Target, a DUF7716 domain-containing protein from Pseudomonas: MLMSKINTKESTTIASVIEAVQSGSVNIDDLCVYAEEDVDDISLELICYLDEYPTVSGDIEVFSDFVVSNNLELVYYGQQFKDVVINVLSQKKSASLEEVLSALNYYLENDDFLEVN

Starting minibinder: MSAEAARRLAAKRHFFAKVRKFERHLRRFIREYGESSDPEERRELTDQLIGNTIEFIGDIIAYRRALQ

Co-folded model of the target and the binder:
């Protein structure tokens, strides 16, 4: 059994992040998922980074130096990412990476959890 | 941090996510509308934008209520 190691501020893929959340090898609650460009939908092969939540100063989000200097875009708050993954697994514990991905994209579009069969 | 402060932070982050969602919808509209030459397709795209905008207005109202 190979366990994914995901370090903050280090390039990875959405697929690896999903696997790490499913296995519990990363606790994403206090992290966010960032990508190099603003995308309509995420894909399993999308290059992404885990880093801290932005701080909130007044009514604006202030991103870390790493996020700003690398021109990254926030894709997912970690709590929401984890909530979607857990929700899919609660419906179908054998859910494939593609099924989890579909739910993640559904949530981005609809702010709701996808029903998985 | 106090429970009230945590609740306000969560409300702000929830709203910031809605802002990003609307921003994605707007970017998609600009790209697709600008690339289209079909009047029917363009009409459908503006209908989608109208719907997305109405939803976002609702998100703004909900945010204002959450801040009291």
């Amino acid at each position: 059994m190979l366990m994914s190691k995901i370090n903050t501020k280090e390039s990875t893929t959405i697929a690896s992040v999903i696997e790490a959340v499913q296995s519990g090898s990363v606790n994403i609650d206090d992290l966010c998922v960032y990508a190099e460009e603003d995308v309509d939908d995420i894909s399993l092969e999308l290059i992404c980074y885990l880093d801290e939540y932005p701080t909130v100063s007044g009514d604006i989000e202030v991103f870390s130096d790493f996020v700003v200097s690398n021109n990254l875009e926030l894709v997912y708050y970690g709590q929401q990412f984890k909530d979607v993954v857990i929700n899919v697994l609660s419906q179908k514990k054998s859910a494939s990476l593609e099924e989890v991905l579909s739910a993640l994209n559904y949530y981005l579009e609809n702010d709701d959890f996808l029903e998985v069969n | 941090m106090s429970a009230e402060a945590a609740r306000r932070l969560a409300a702000k982050r929830h709203f910031f996510a809605k802002v990003r969602k609307f921003e994605r919808h707007l970017r998609r509209f600009i790209r697709e509308y600008g690339e289209s030459s079909d009047p029917e397709e363009r009409r459908e795209l503006t209908d989608q934008l109208i719907g997305n905008t109405i939803e976002f207005i609702g998100d703004i109202i909900a945010y204002r209520r959450a801040l009291q």

All structures and outcomes here were computed, and none was confirmed by experiment.

## Step 1

Lys18→Arg/Arg24→Asn, in the binder's first helix, made predicted binding far weaker than that of the starting design. Lys18 had formed a salt bridge with target Asp111, and Arg24 a hydrogen bond to the backbone of target Leu108. Asparagine may be too short to reach that backbone, but the variant could not be placed reliably and neither swap was tested alone.

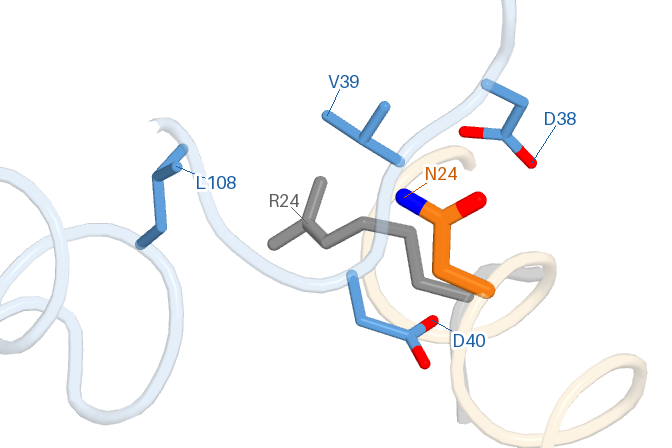
Arg24→Asn is overlaid on the earlier design's pose, with the old side chain gray, the new one orange, and target Asp38, Val39, Asp40 and Leu108 blue. In every panel, a dashed line is a polar contact in that particular model; the text goes by what most predictions agree on, which may be fewer bonds.

## Step 2

Arg13→Phe/Arg31→His left predicted binding about the same, so the starting design remained the current lead. Phe13 kept arginine's packing against target Tyr53 and Tyr77, and traded a hydrogen bond to the target Pro54 backbone for packing against Pro54 and Val56. His31 lost the salt bridge to target Asp40. The added packing may have offset the polar losses.

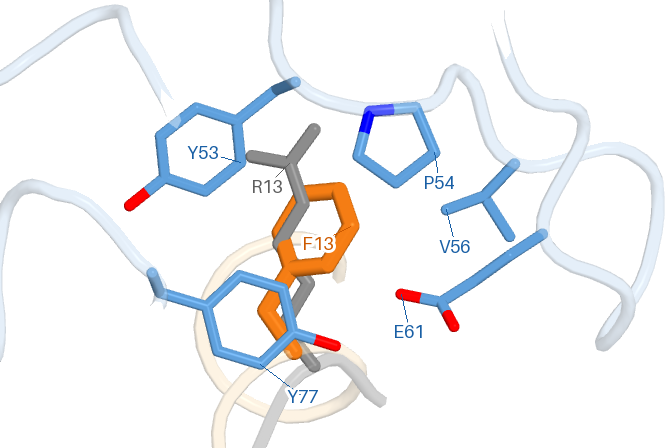
Arg13→Phe is shown with target Tyr53, Pro54, Val56 and Tyr77.

## Step 3

Glu23→Arg was strongly favored by the calculation and gave a new lead. Glu23 had made no stable contact, whereas Arg23 formed a salt bridge with target Glu73. Binder Arg27 also paired with Glu73, and binder Phe16 gained packing against target Ile60. Reversing the charge probably replaced repulsion with attraction beside this acidic surface.

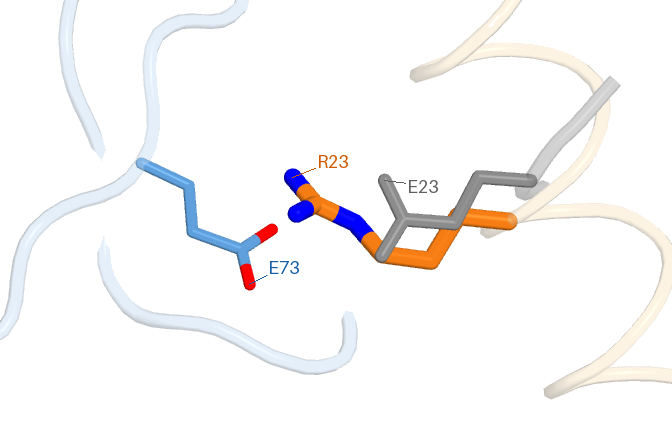
Glu23→Arg is shown with target Glu73.

## Step 4

With Lys12→Arg/Arg28→Asn, the binder was predicted to bind far worse than the current lead. Arg12 preserved lysine's contacts with target Gly58 and Asp59. Arg28 had only grazed target Asp40, Asp41 and Glu109, and Asn28 hydrogen-bonded to Asp40. Elsewhere, binder Arg24 and Arg27 lost their bonds to target Leu108 and Glu73, respectively. These losses and the reduced positive charge may explain the drop.

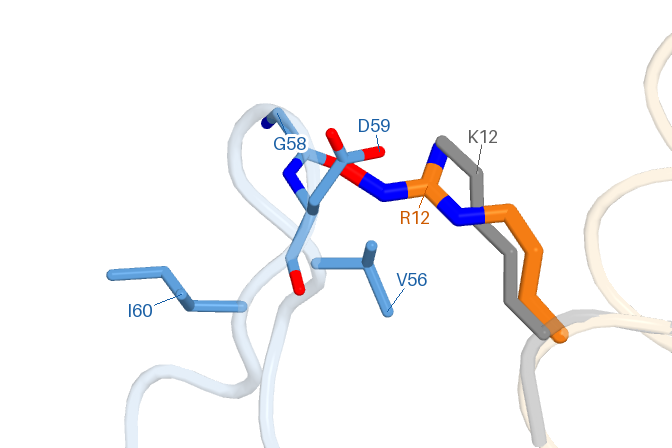
Lys12→Arg appears beside target Val56, Gly58, Asp59 and Ile60.

## Step 5

The calculation strongly disfavored Arg13→Asp/His14→Arg. Arg13 had rested against target Tyr53 and Tyr77, while His14 had only brushed target Asp111. The variant had no dependable modelled position. A short, negative aspartate plausibly suits those aromatic rings and their acidic surroundings less well than arginine or phenylalanine, though Arg14 may have contributed.

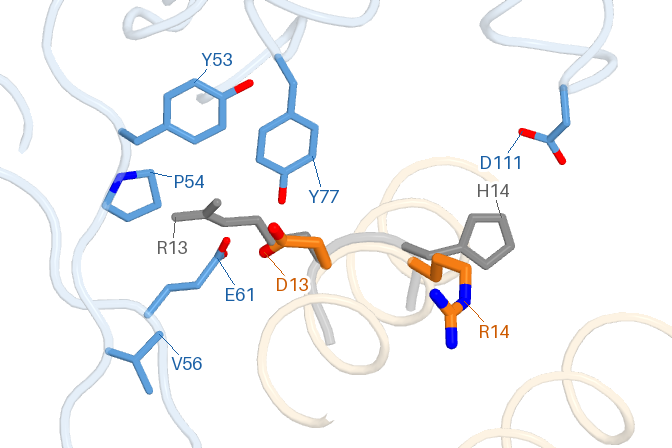
Arg13→Asp/His14→Arg is shown with target Tyr53, Glu61, Tyr77 and Asp111.

## Step 6

Ile57→Leu, in the binder's second helix, made no appreciable difference to predicted binding and was not kept. Neither of these similar hydrophobic side chains engaged the target consistently.

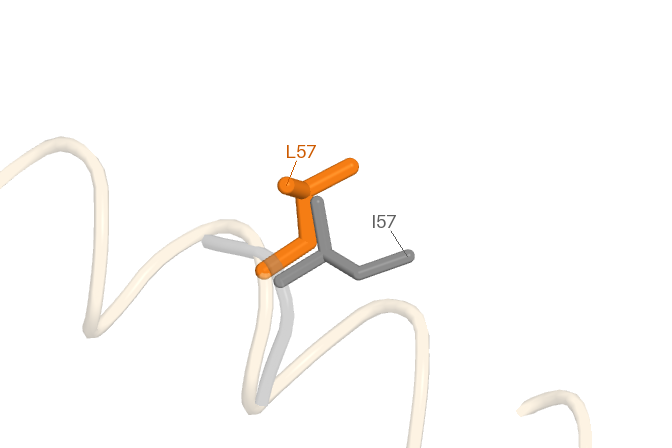
Ile57→Leu is shown with no target residue close enough to draw.

## Step 7

Predicted binding was weaker after His25→Tyr/Arg27→Asn. His25 had packed against and hydrogen-bonded to target Glu109, and Arg27 had paired with target Glu73. Their replacements merely skimmed target Asp40 and Asp38, respectively. Binder Arg23 and Arg24 gained salt bridges to target Asp38, apparently too little to compensate, as contacts with target Ile60, Leu108 and Asp40 were also lost.

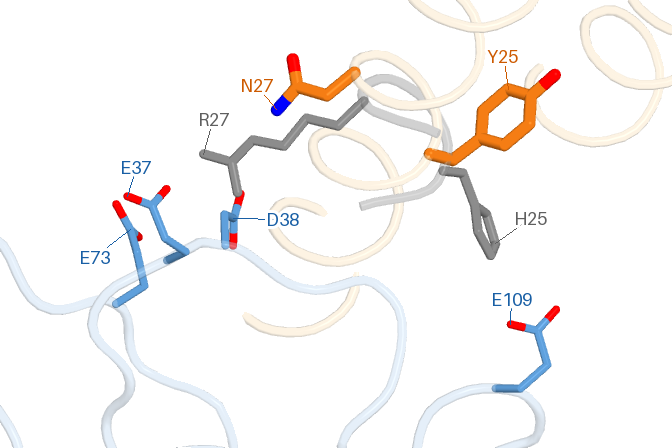
His25→Tyr/Arg27→Asn appears with target Glu37, Asp38, Glu73 and Glu109.

## Step 8

The Leu9→Lys/Lys21→Ile variant was predicted to bind much worse than the current lead. Leu9 had packed against target Val56, and Lys21 had lain against target Glu109 and hydrogen-bonded to its backbone. No reliable complex emerged, but both swaps seem chemically mismatched: one put a charge at a hydrophobic contact, and the other removed a charged hydrogen-bond donor.

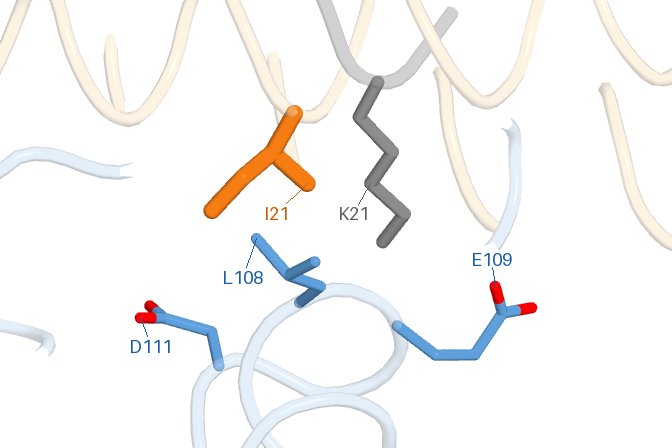
Lys21→Ile is shown with target Leu108, Glu109 and Asp111.

## Step 9

Ala11→Ile/Ala17→Gln strengthened predicted binding, and both swaps were carried forward. Position 11 made no lasting contact before or after. Gln17 reached where alanine had not, packing against target Tyr77 and hydrogen-bonding to target Gln80. These contacts offer a plausible explanation, although the effects of the swaps were not separated.

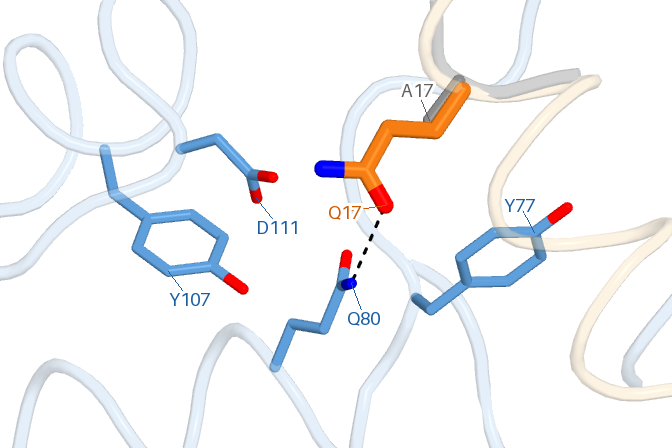
Ala17→Gln appears with target Tyr77, Gln80, Tyr107 and Asp111.

## Step 10

Arg27→Pro was disfavored relative to the new lead. Arg27 had packed against target Asp38 and formed salt bridges with it and target Glu73, and proline kept none of these contacts. Lacking a backbone amide hydrogen, proline may also have strained the first helix.

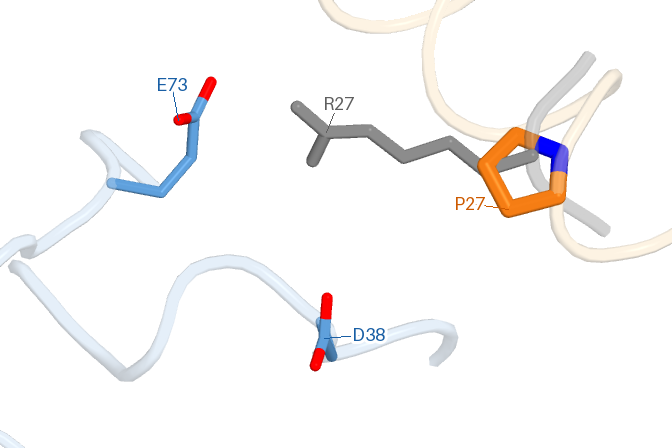
Arg27→Pro is shown with target Asp38 and Glu73.

## Step 11

Predicted binding was essentially unchanged by Ile57→Leu/Leu67→Met, and the current lead stood. Neither second-helix position held a stable target contact in either design. Binder Arg23 regained a salt bridge to target Glu73 that was absent from the current lead, while binder Tyr63 lost a hydrogen bond to target Asp59.

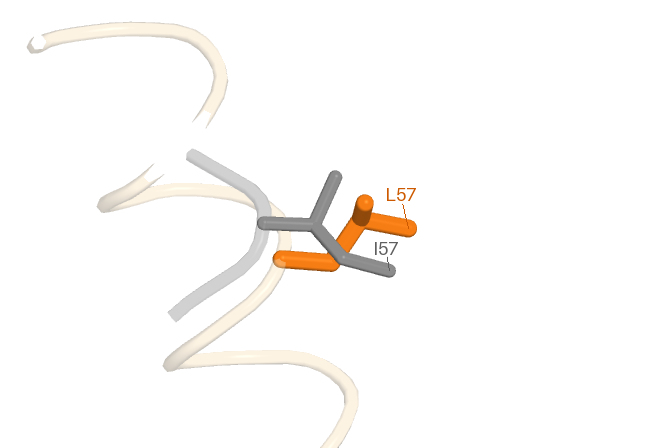
Ile57→Leu appears without target residues, none being near enough to draw.

## Step 12

Lys21→Tyr/Arg24→Trp was heavily disfavored by the calculation. Lys21 and Arg24 had donated hydrogen bonds to the backbones of target Glu109 and Leu108, respectively. Bulky, neutral rings probably substitute poorly for flexible, positive side chains here, although the variant's placement was too uncertain to reveal new contacts.

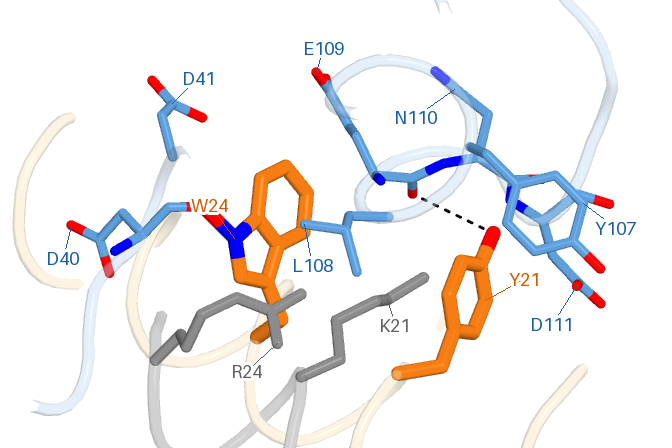
Lys21→Tyr/Arg24→Trp is shown with target Asp40, Leu108, Glu109 and Asp111.

## Step 13

Leu9→Tyr/Gln17→Tyr gave far weaker predicted binding. Tyr9 still packed against target Val56 and added a hydrogen bond to the target Pro54 backbone. Tyr17 stayed against target Tyr77 but hydrogen-bonded to target Asp111 instead of Gln80. Binder Lys21 shifted its packing from target Glu109 to Asp111, and binder Tyr63 lost its bond to target Asp59. This mix of gains and losses does not readily explain so large a drop.

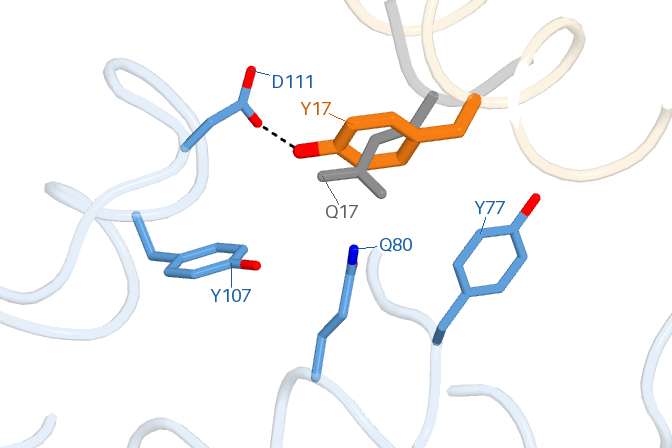
Gln17→Tyr appears with target Tyr77, Gln80, Tyr107 and Asp111.

## Step 14

The Leu49→Phe variant was predicted to bind better and became the current lead. Neither side chain at this second-helix position had a persistent target contact. Elsewhere, binder Arg28 gained a salt bridge to target Glu109, and binder Tyr63 packed against target Asp59, which lost its salt bridge to binder Lys12. The benefit was presumably indirect, perhaps through altered packing between the binder's helices.

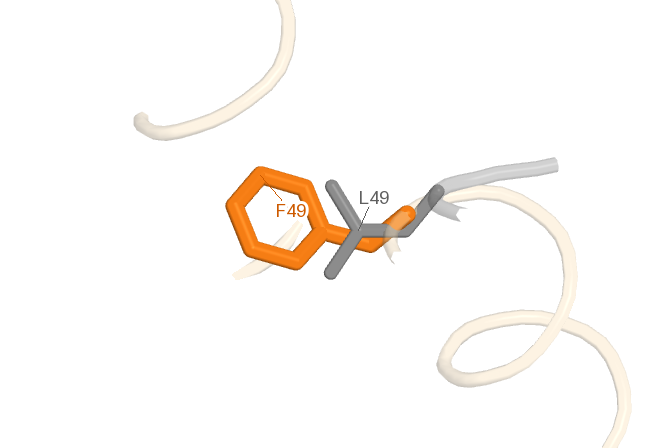
Leu49→Phe is shown with no target residue within drawing range.

## Step 15

Gln17→Ala/Arg23→Leu weakened predicted binding. Returning to alanine removed the packing against target Tyr77 and the hydrogen bond to target Gln80, consistent with a useful role for glutamine. Neither Arg23 in the current lead nor Leu23 held a stable contact, but losing positive charge near an acidic surface may also have mattered.

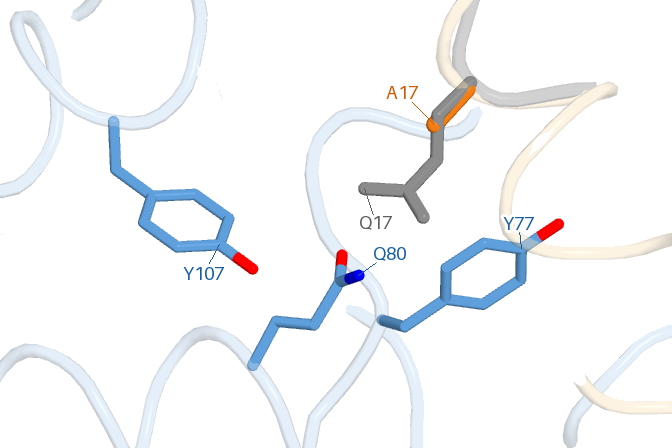
Gln17→Ala is shown with target Tyr77, Gln80 and Tyr107.

## Step 16

With Phe16→Leu, the binder was predicted to bind worse. The phenylalanine ring had spread across target Val56, Asp59, Ile60 and Glu61, whereas leucine reached only Glu61. Hydrophobicity alone therefore seemed insufficient, and the site probably rewards a broad ring.

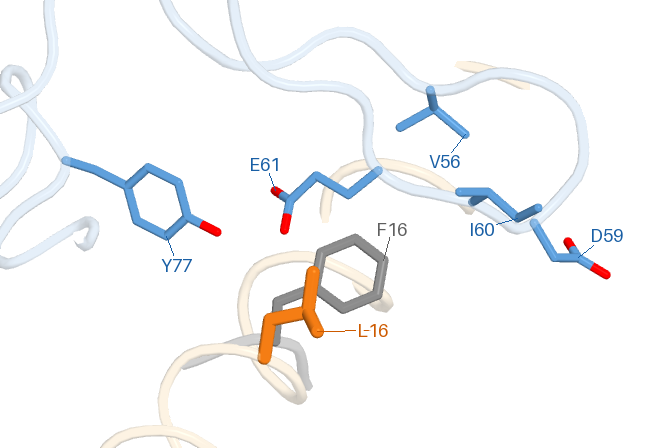
Phe16→Leu appears with target Val56, Asp59, Ile60 and Glu61.

## Step 17

The calculation was largely indifferent to Tyr63→His, which was not retained. Tyr63 had packed against and hydrogen-bonded to target Asp59 from the second helix. Histidine did neither, suggesting that these contacts contributed little.

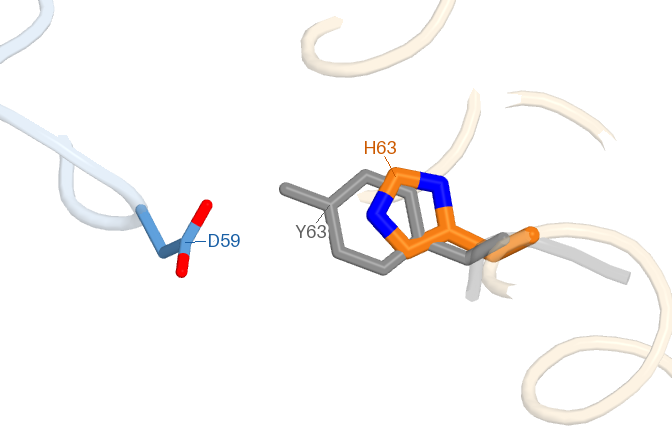
Tyr63→His is shown with target Asp59.

## Step 18

Lys21→Gln was disfavored by the calculation. Lysine's packing and backbone hydrogen bond at target Glu109 gave way to a hydrogen bond with the target Leu108 backbone. Binder Arg24 and His25 gained packing against target Leu108 and Glu109, respectively. Since glutamine still donated a hydrogen bond, lysine's charge or reach was probably what mattered.

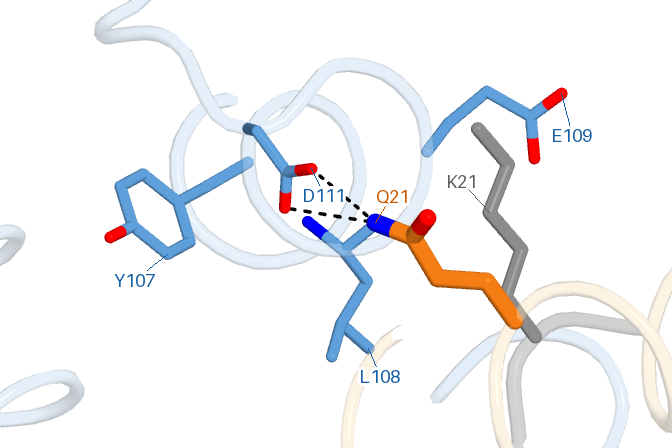
Lys21→Gln appears with target Tyr107, Leu108, Glu109 and Asp111.

## Step 19

Tyr63→Phe left predicted binding about level with the current lead and was not adopted. Phenylalanine lost tyrosine's contacts with target Asp59, while binder Lys12 recovered its salt bridge to that residue. As with histidine, the tyrosine contacts appeared dispensable.

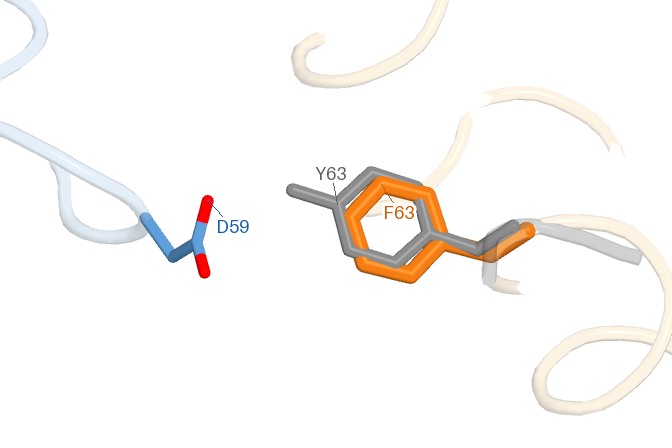
Tyr63→Phe is shown with target Asp59.

## Final design

The best design was the lead from step 14, carrying Ala11→Ile/Ala17→Gln/Glu23→Arg/Leu49→Phe. It was predicted to bind far better than the starting design, and its interface was modelled with confidence.

Final sequence: MSAEAARRLAIKRHFFQKVRKFRRHLRRFIREYGESSDPEERRELTDQFIGNTIEFIGDIIAYRRALQ

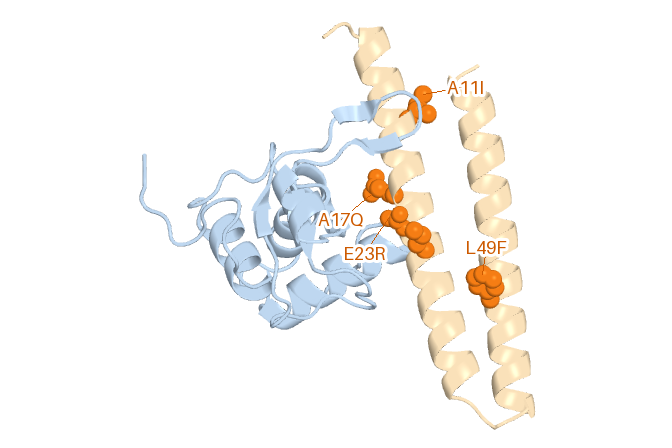
The final complex is shown with the target pale blue, the binder pale orange, and side chains that differ from the start as orange spheres.

## What the predictions favor

The predictions favored a positively charged first helix facing the target's acidic surface. Single swaps supported binder Lys21, against target Glu109, and binder Arg27, beside target Asp38 and Glu73. Arginine was also strongly preferred to glutamate at binder position 23, although its own salt bridge came and went. Binder Arg24, His25 and Arg28 engaged the target's Leu108–Glu109 segment, and binder Lys18 paired with target Asp111, but these were changed only in double swaps. Binder Arg20 contacted target Glu61, Leu74 and Tyr77 and was never varied.

For packing, the calculation favored a broad aromatic ring at binder position 16, against target Val56 and Asp59–Glu61. Double swaps pointed, less certainly, to leucine at binder position 9 for target Val56, arginine or phenylalanine at 13 for target Tyr53 and Tyr77, and glutamine at 17 for target Tyr77 and Gln80. In the binder's second helix, phenylalanine was preferred to leucine at 49, while 57, 63 and 67 tolerated the swaps tried.

The predictions argued against acidic residues at binder positions 13 and 23, a smaller side chain at 16, neutral replacements for Lys21, and proline at 27. Designs that gave up binder Leu9 or Arg24 were also strongly disfavored, always alongside another swap.